The target is a cupredoxin domain-containing protein from Sphingomonadaceae.

Target sequence: MKHIAYLAVAVALIAPSAAQNPARVEIVLANFKFTPSAISLKAGQPVTLHFVNQGSGGHDFTAPEFFKAATMDTATRAKLGKKGRIDLSAGDSADVTLTPKVGNYKVKCGHFLHAGFGMTGTIIVS

Starting nanobody, numbered sequentially along the chain: QVQLQESGGGLVQAGGSLRLSCAASGNISSIDIMGWYRQAPGKEREFVAAISRGGRTAYADSVKGRFTISRDNAKNTVYLQMNSLKPEDTAVYYCASDGGEYWGQGTQVTVSS

Folding the sequences together gives this model.
Amino acid sequence: MKHIAYLAVAVALIAPSAAQNPARVEIVLANFKFTPSAISLKAGQPVTLHFVNQGSGGHDFTAPEFFKAATMDTATRAKLGKKGRIDLSAGDSADVTLTPKVGNYKVKCGHFLHAGFGMTGTIIVS
Amino acid sequence: QVQLQESGGGLVQAGGSLRLSCAASGNISSIDIMGWYRQAPGKEREFVAAISRGGRTAYADSVKGRFTISRDNAKNTVYLQMNSLKPEDTAVYYCASDGGEYWGQGTQVTVSS
């Protein structure tokens, strides 16, 4: 009785990789920094990037080569534009779901003076 | 909307000093970083130094140890103390701020050998 029930529950708890929601990676924009400043992703595996601006001013996440190489739906690509950026007012957040391509990519905040002040990062897709 | 007003440029002998000032007015609550860029004839505008409202500083390698940026938050004014000036420091110096992209009109610094 309980042995068969535990085996059925254990099999039901095995989540097939094809049925999983994309992993979520949080990226905090605050204090003229990205946290984390080095982002590791798996090539070809869908991911949702959750951007949150916890700063008191506007920030963005500008990574044109990363976004250009990634696969995403048409609406998401349109929001990024040719600059390949997510622009956030203070306190705002956004989700971007994409499938990344292998490579090393640079990130900066495109708000004037912020990158020179150290608001930069990297994305490593392997 | 932000206005930036520079002062303190001029002609100085090599090894001399100048102090630049930049006063911000308008929607100053949107500003956190103020700083300086410079542009020599025939060259691209380059970063010099910047300071946050909280007093964090950043400098270009070419000016580290010779230039000091400081800030008076009560006056919304930043200062660039330029010591040990070299002919290579000759440029138009532009005040700049975040909160958008704001520039002053520039002040000429000329360092004679």

All structures and changes in binding described here are computational predictions, not experimental observations.

Round 1 mutates methionine 34 to tyrosine in the nanobody's CDR1, where the methionine makes no steady contact with the target. The variant scores below the starting design, which is kept. No reliable binding pose emerges, and the contacts do not explain why. This position usually faces the core of a nanobody, so a bulky ring may disturb the fold.

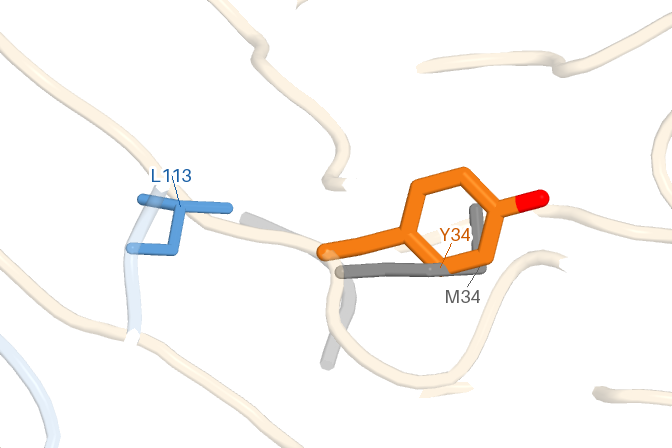
Methionine 34 to tyrosine with target Leu113, showing the old side chain in gray, the new one in orange and the target in blue. Dashes in these pictures mark polar contacts in a single prediction; only those that persist from model to model count as bonds in the text.

Round 2 changes arginine 56 to asparagine in CDR2. The arginine lies against target Phe117 and hydrogen-bonds to its backbone. This mutation scores below the starting design, and the complex can no longer be modelled with confidence. Asparagine can donate hydrogen bonds, but it is probably too short to cover the ring as arginine does.

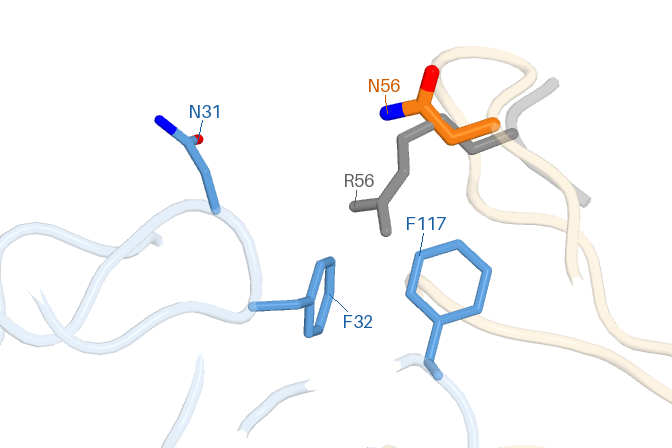
Arginine 56 to asparagine, with target Asn31, Phe32 and Phe117.

Round 3 takes isoleucine 31 to arginine, at a CDR1 position with no lasting target contact. The result scores above the starting design and becomes the best design so far. Arg31 makes no steady contact either, but the interface shifts elsewhere. In the nanobody's framework, Tyr37 gains a hydrogen bond to the backbone of target Leu113, and Phe47 now rests against that leucine, while Ala96 in CDR3 loses contact with target Phe112. The benefit therefore appears indirect, perhaps a small adjustment in how the nanobody sits.

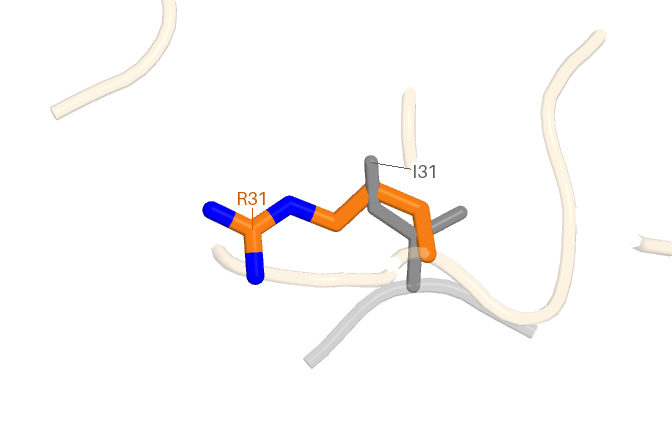
Isoleucine 31 to arginine, with no target residue near enough to be drawn.

Round 4 mutates glycine 100 to threonine in CDR3, where the glycine has no consistent contact with the target. It scores above the best design so far, and Thr100 is carried forward alongside Arg31. The threonine only grazes target Phe112, and the neighboring nanobody residue Glu101 stops packing against that ring. So little new contact hardly explains the gain, although replacing a flexible glycine may steady the loop.

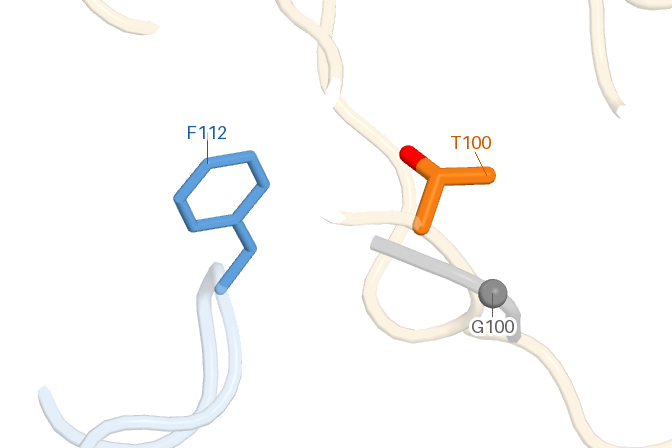
Glycine 100 to threonine, with target Phe112.

Round 5 changes arginine 56 to lysine, at the CDR2 residue that both contacts target Phe117 and bonds to its backbone. The lysine variant scores below the best design so far and is set aside. Lys56 still lies against the ring, but the hydrogen bond is gone. Positive charge alone is evidently not enough, and arginine's flat guanidinium group may suit this aromatic site better than a small amino group.

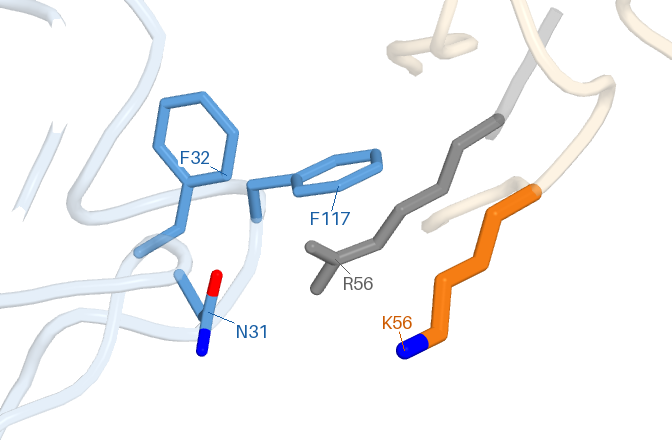
Arginine 56 to lysine, with target Asn31, Phe32 and Phe117.

Round 6 shortens isoleucine 51 to valine in CDR2, where the isoleucine just brushes target Phe117. The variant scores about level with the best design so far, so Ile51 stays. Valine makes the same marginal contact, which suggests that the missing carbon contributes little to the interface.

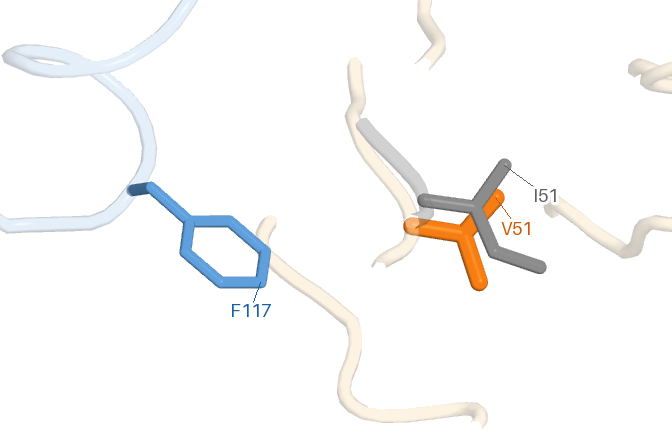
Isoleucine 51 to valine, with target Phe117.

Round 7 mutates alanine 50 to glutamate. This small CDR2 residue sits against both Leu113 and Phe117 of the target. The mutation scores far below the best design so far and leaves no dependable pose. Glutamate probably crowds the two hydrophobic side chains while burying a charge that has no partner.

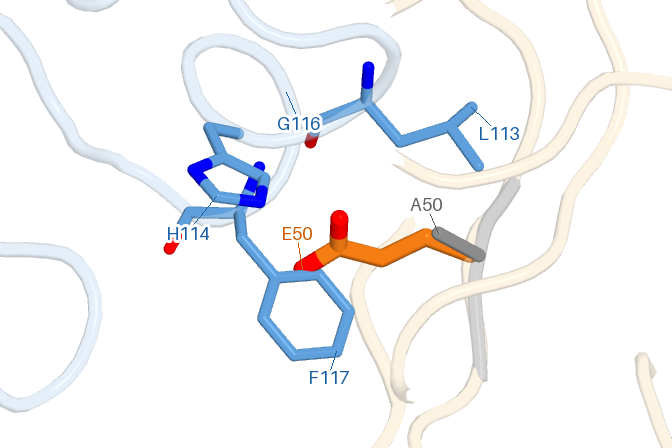
Alanine 50 to glutamate, laid onto the earlier design's pose, with target Leu113, His114, Gly116 and Phe117.

Round 8 changes isoleucine 33 to threonine in CDR1, where the isoleucine contacts target Phe32, Leu113 and Phe117. With threonine, the design scores far below the best design so far, and its placement on the target is uncertain. A shorter side chain bearing a hydroxyl group is likely a poor filler for the space among these nonpolar residues.

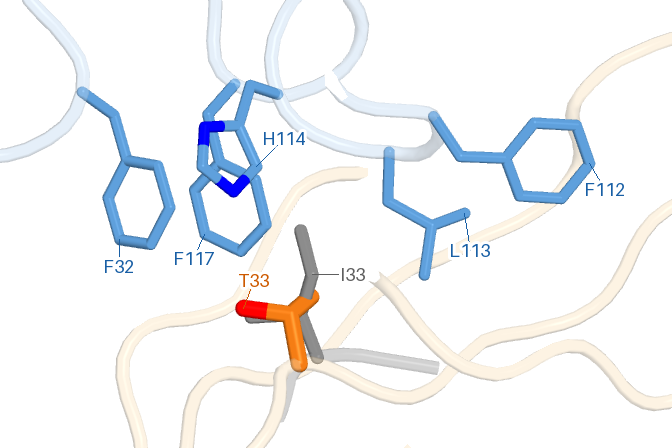
Isoleucine 33 to threonine, with target Phe32, Phe112, Leu113, His114 and Phe117.

Round 9 takes arginine 56 to isoleucine, replacing the CDR2 side chain that meets the ring and backbone of target Phe117. This variant scores far below the best design so far, without a convincing pose. Hydrophobicity alone does not seem to serve here. Together with asparagine and lysine, the result points to a preference for arginine's combination of reach and a flat, polar tip.

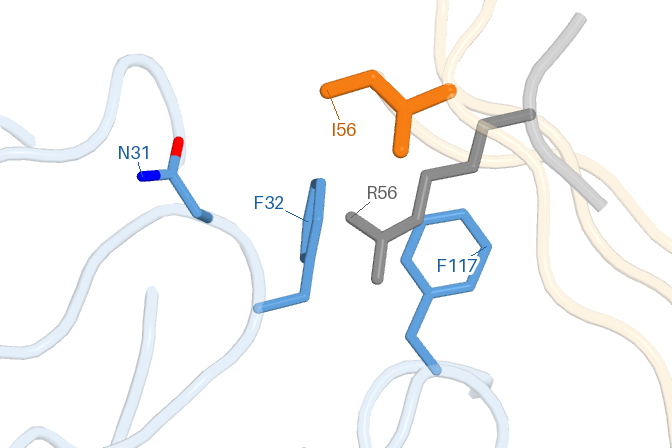
Arginine 56 to isoleucine, with target Asn31, Phe32 and Phe117.

Round 10 mutates isoleucine 33 to leucine, at the CDR1 position nestled among target Phe32, Leu113 and Phe117. Leucine scores above the best design so far and is kept, joining Arg31 and Thr100. It preserves those contacts and also reaches target His114. Leucine has the same volume as isoleucine but branches farther from the backbone, which may fit the space better. Nanobody Arg56 loses its hydrogen bond to the Phe117 backbone in this design, so that bond is apparently dispensable and may not be the whole reason arginine is preferred.

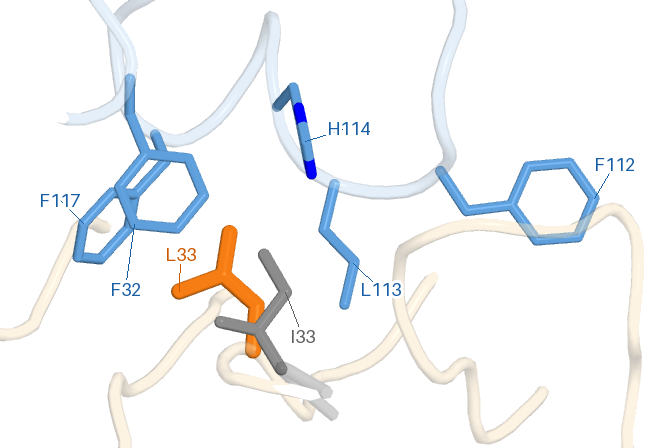
Isoleucine 33 to leucine, with target Phe32, Phe112, Leu113, His114 and Phe117.

Round 11 changes aspartate 98 to isoleucine in CDR3. The aspartate rests against target His114 and forms a hydrogen bond with it. The change scores far below the best design so far, and no trustworthy pose is found. An isoleucine side chain cannot hydrogen-bond, so the histidine is presumably left without its polar partner.

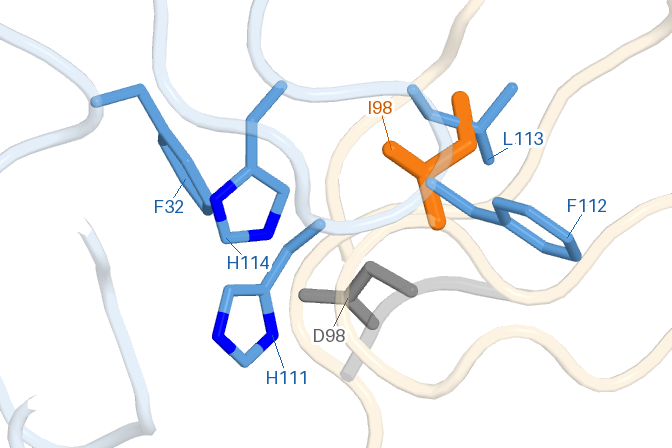
Aspartate 98 to isoleucine, laid onto the earlier design's pose, with target Phe32, His111, Phe112, Leu113 and His114.

Round 12 enlarges alanine 58 to leucine in CDR2, where the alanine's methyl group meets target Phe117. The variant scores far below the best design so far and cannot be placed reliably. Since leucine is also nonpolar, size is the likely problem: the larger side chain may take up room that the target's ring needs.

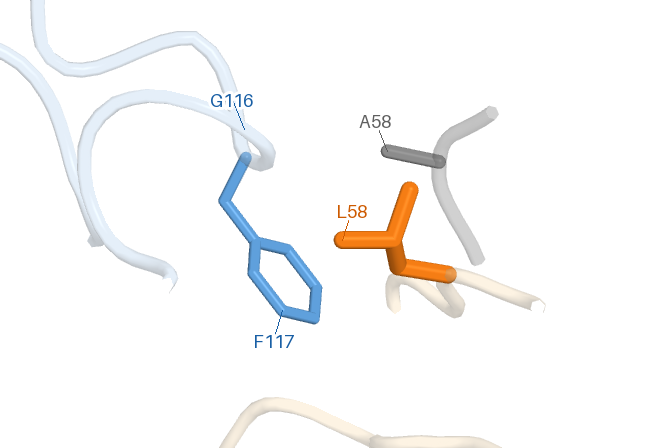
Alanine 58 to leucine, with target Gly116 and Phe117.

Round 13 mutates glutamate 101 to tyrosine, at a CDR3 position now only lightly touching target Phe112. It scores about the same as the best design so far and is not adopted. The tyrosine likewise only skims Phe112. Aromatic rings can stack favorably, but this position seems too peripheral to gain from that.

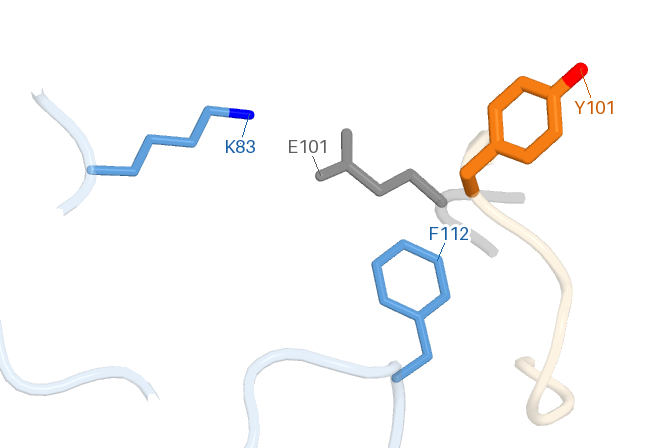
Glutamate 101 to tyrosine, with target Lys83 and Phe112.

Round 14 changes tyrosine 102 to phenylalanine in CDR3, where the tyrosine has only glancing contact with target Phe112. The two versions score roughly alike, and the best design so far keeps Tyr102. Phenylalanine is just as marginal a contact, so the hydroxyl group appears to matter little to predicted binding.

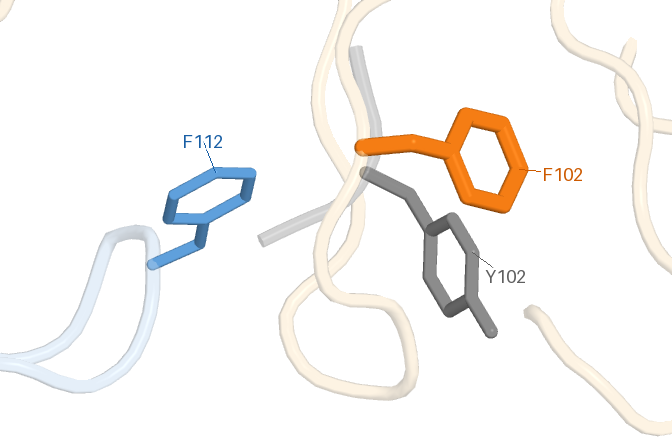
Tyrosine 102 to phenylalanine, with target Phe112.

Round 15 takes aspartate 98 to arginine, replacing the CDR3 hydrogen-bond partner of target His114. Arginine scores far below the best design so far, with no well-defined pose. It is long, positively charged and a hydrogen-bond donor. Considered with the isoleucine variant, this suggests that the histidine needs a compact acceptor opposite it.

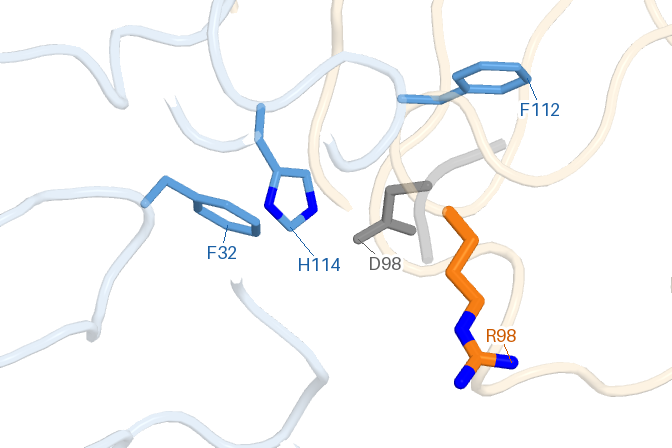
Aspartate 98 to arginine, laid onto the earlier design's pose, with target Phe32, Phe112 and His114.

Round 16 mutates leucine 33 to aspartate in CDR1, where the leucine contacts target Phe32, Leu113, His114 and Phe117. The mutant scores far below the best design so far, and the bound arrangement becomes uncertain. Although aspartate branches at the same point as leucine, burying its charge in a largely nonpolar site is probably costly, even with a histidine nearby.

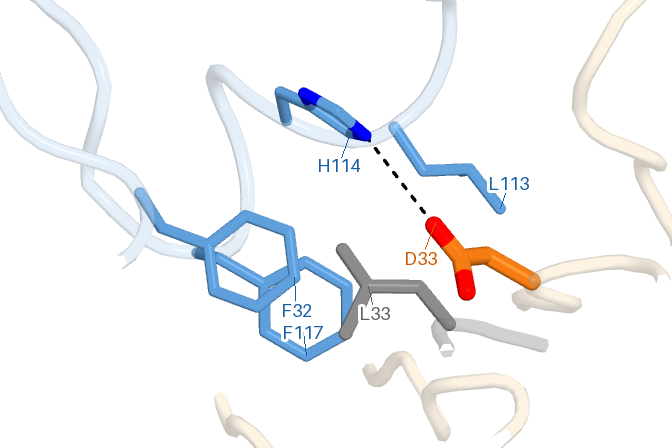
Leucine 33 to aspartate, with target Phe32, Leu113, His114 and Phe117.

Round 17 changes leucine 33 to valine, at the same CDR1 position amid target Phe32, Leu113, His114 and Phe117. This design scores far below the best design so far and yields no credible pose. Valine is nonpolar but one carbon smaller than leucine or isoleucine, so it may leave the site underfilled. The position seems to require enough bulk as well as hydrophobicity.

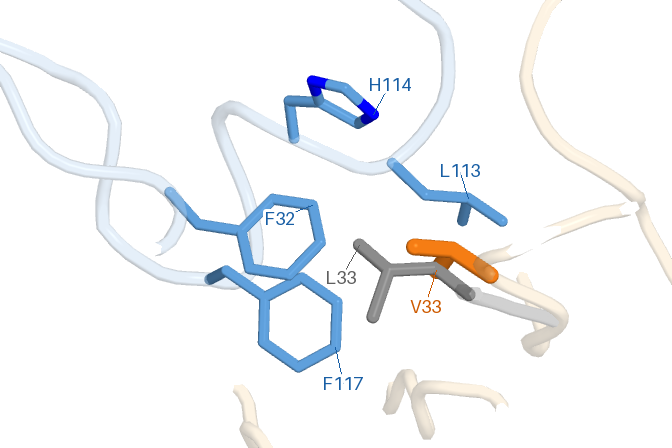
Leucine 33 to valine, with target Phe32, Leu113, His114 and Phe117.

The best design overall is that of round 10, combining isoleucine 31 to arginine, glycine 100 to threonine and isoleucine 33 to leucine. It scores far above the starting design, and its interface is predicted with moderate confidence.

Final nanobody: QVQLQESGGGLVQAGGSLRLSCAASGNISSRDLMGWYRQAPGKEREFVAAISRGGRTAYADSVKGRFTISRDNAKNTVYLQMNSLKPEDTAVYYCASDGTEYWGQGTQVTVSS

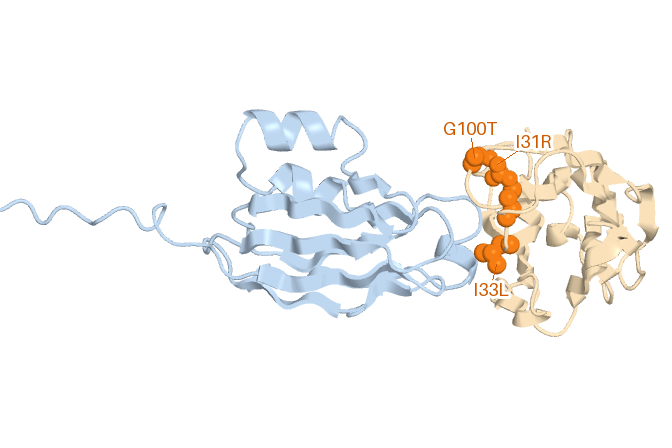
The final complex, with the target in pale blue, the nanobody in pale orange and the side chains that differ from the start as orange spheres.

The predictions favor a binder that fits closely around a mostly hydrophobic patch, formed by the target's loop residues Phe32, Phe112 and Leu113 and its helical residues His114, Gly116 and Phe117. On the nanobody, position 33 is central, with leucine preferred over isoleucine. Alanines at 50 and 58 appear to leave room for target Phe117, which Ser52 and Arg56 also contact, and arginine is the best residue tried at 56. Asp98 supplies a short hydrogen-bond acceptor for target His114.

The nanobody's remaining contacts are not tested by mutation. Tyr37, Phe47 and Ala96 gather around target Leu113, with Tyr37 bonding to its backbone, while Trp103 meets target Phe112 and Asp32 meets target Phe32. At the margins, Arg31 and Thr100 are favored despite little or no direct contact, and the mutations tried at 51, 101 and 102 make little difference.

The predictions argue against small or polar side chains at nanobody position 33, a large charged one at 50, added bulk at 58, tyrosine at 34, and giving up either Arg56 or Asp98.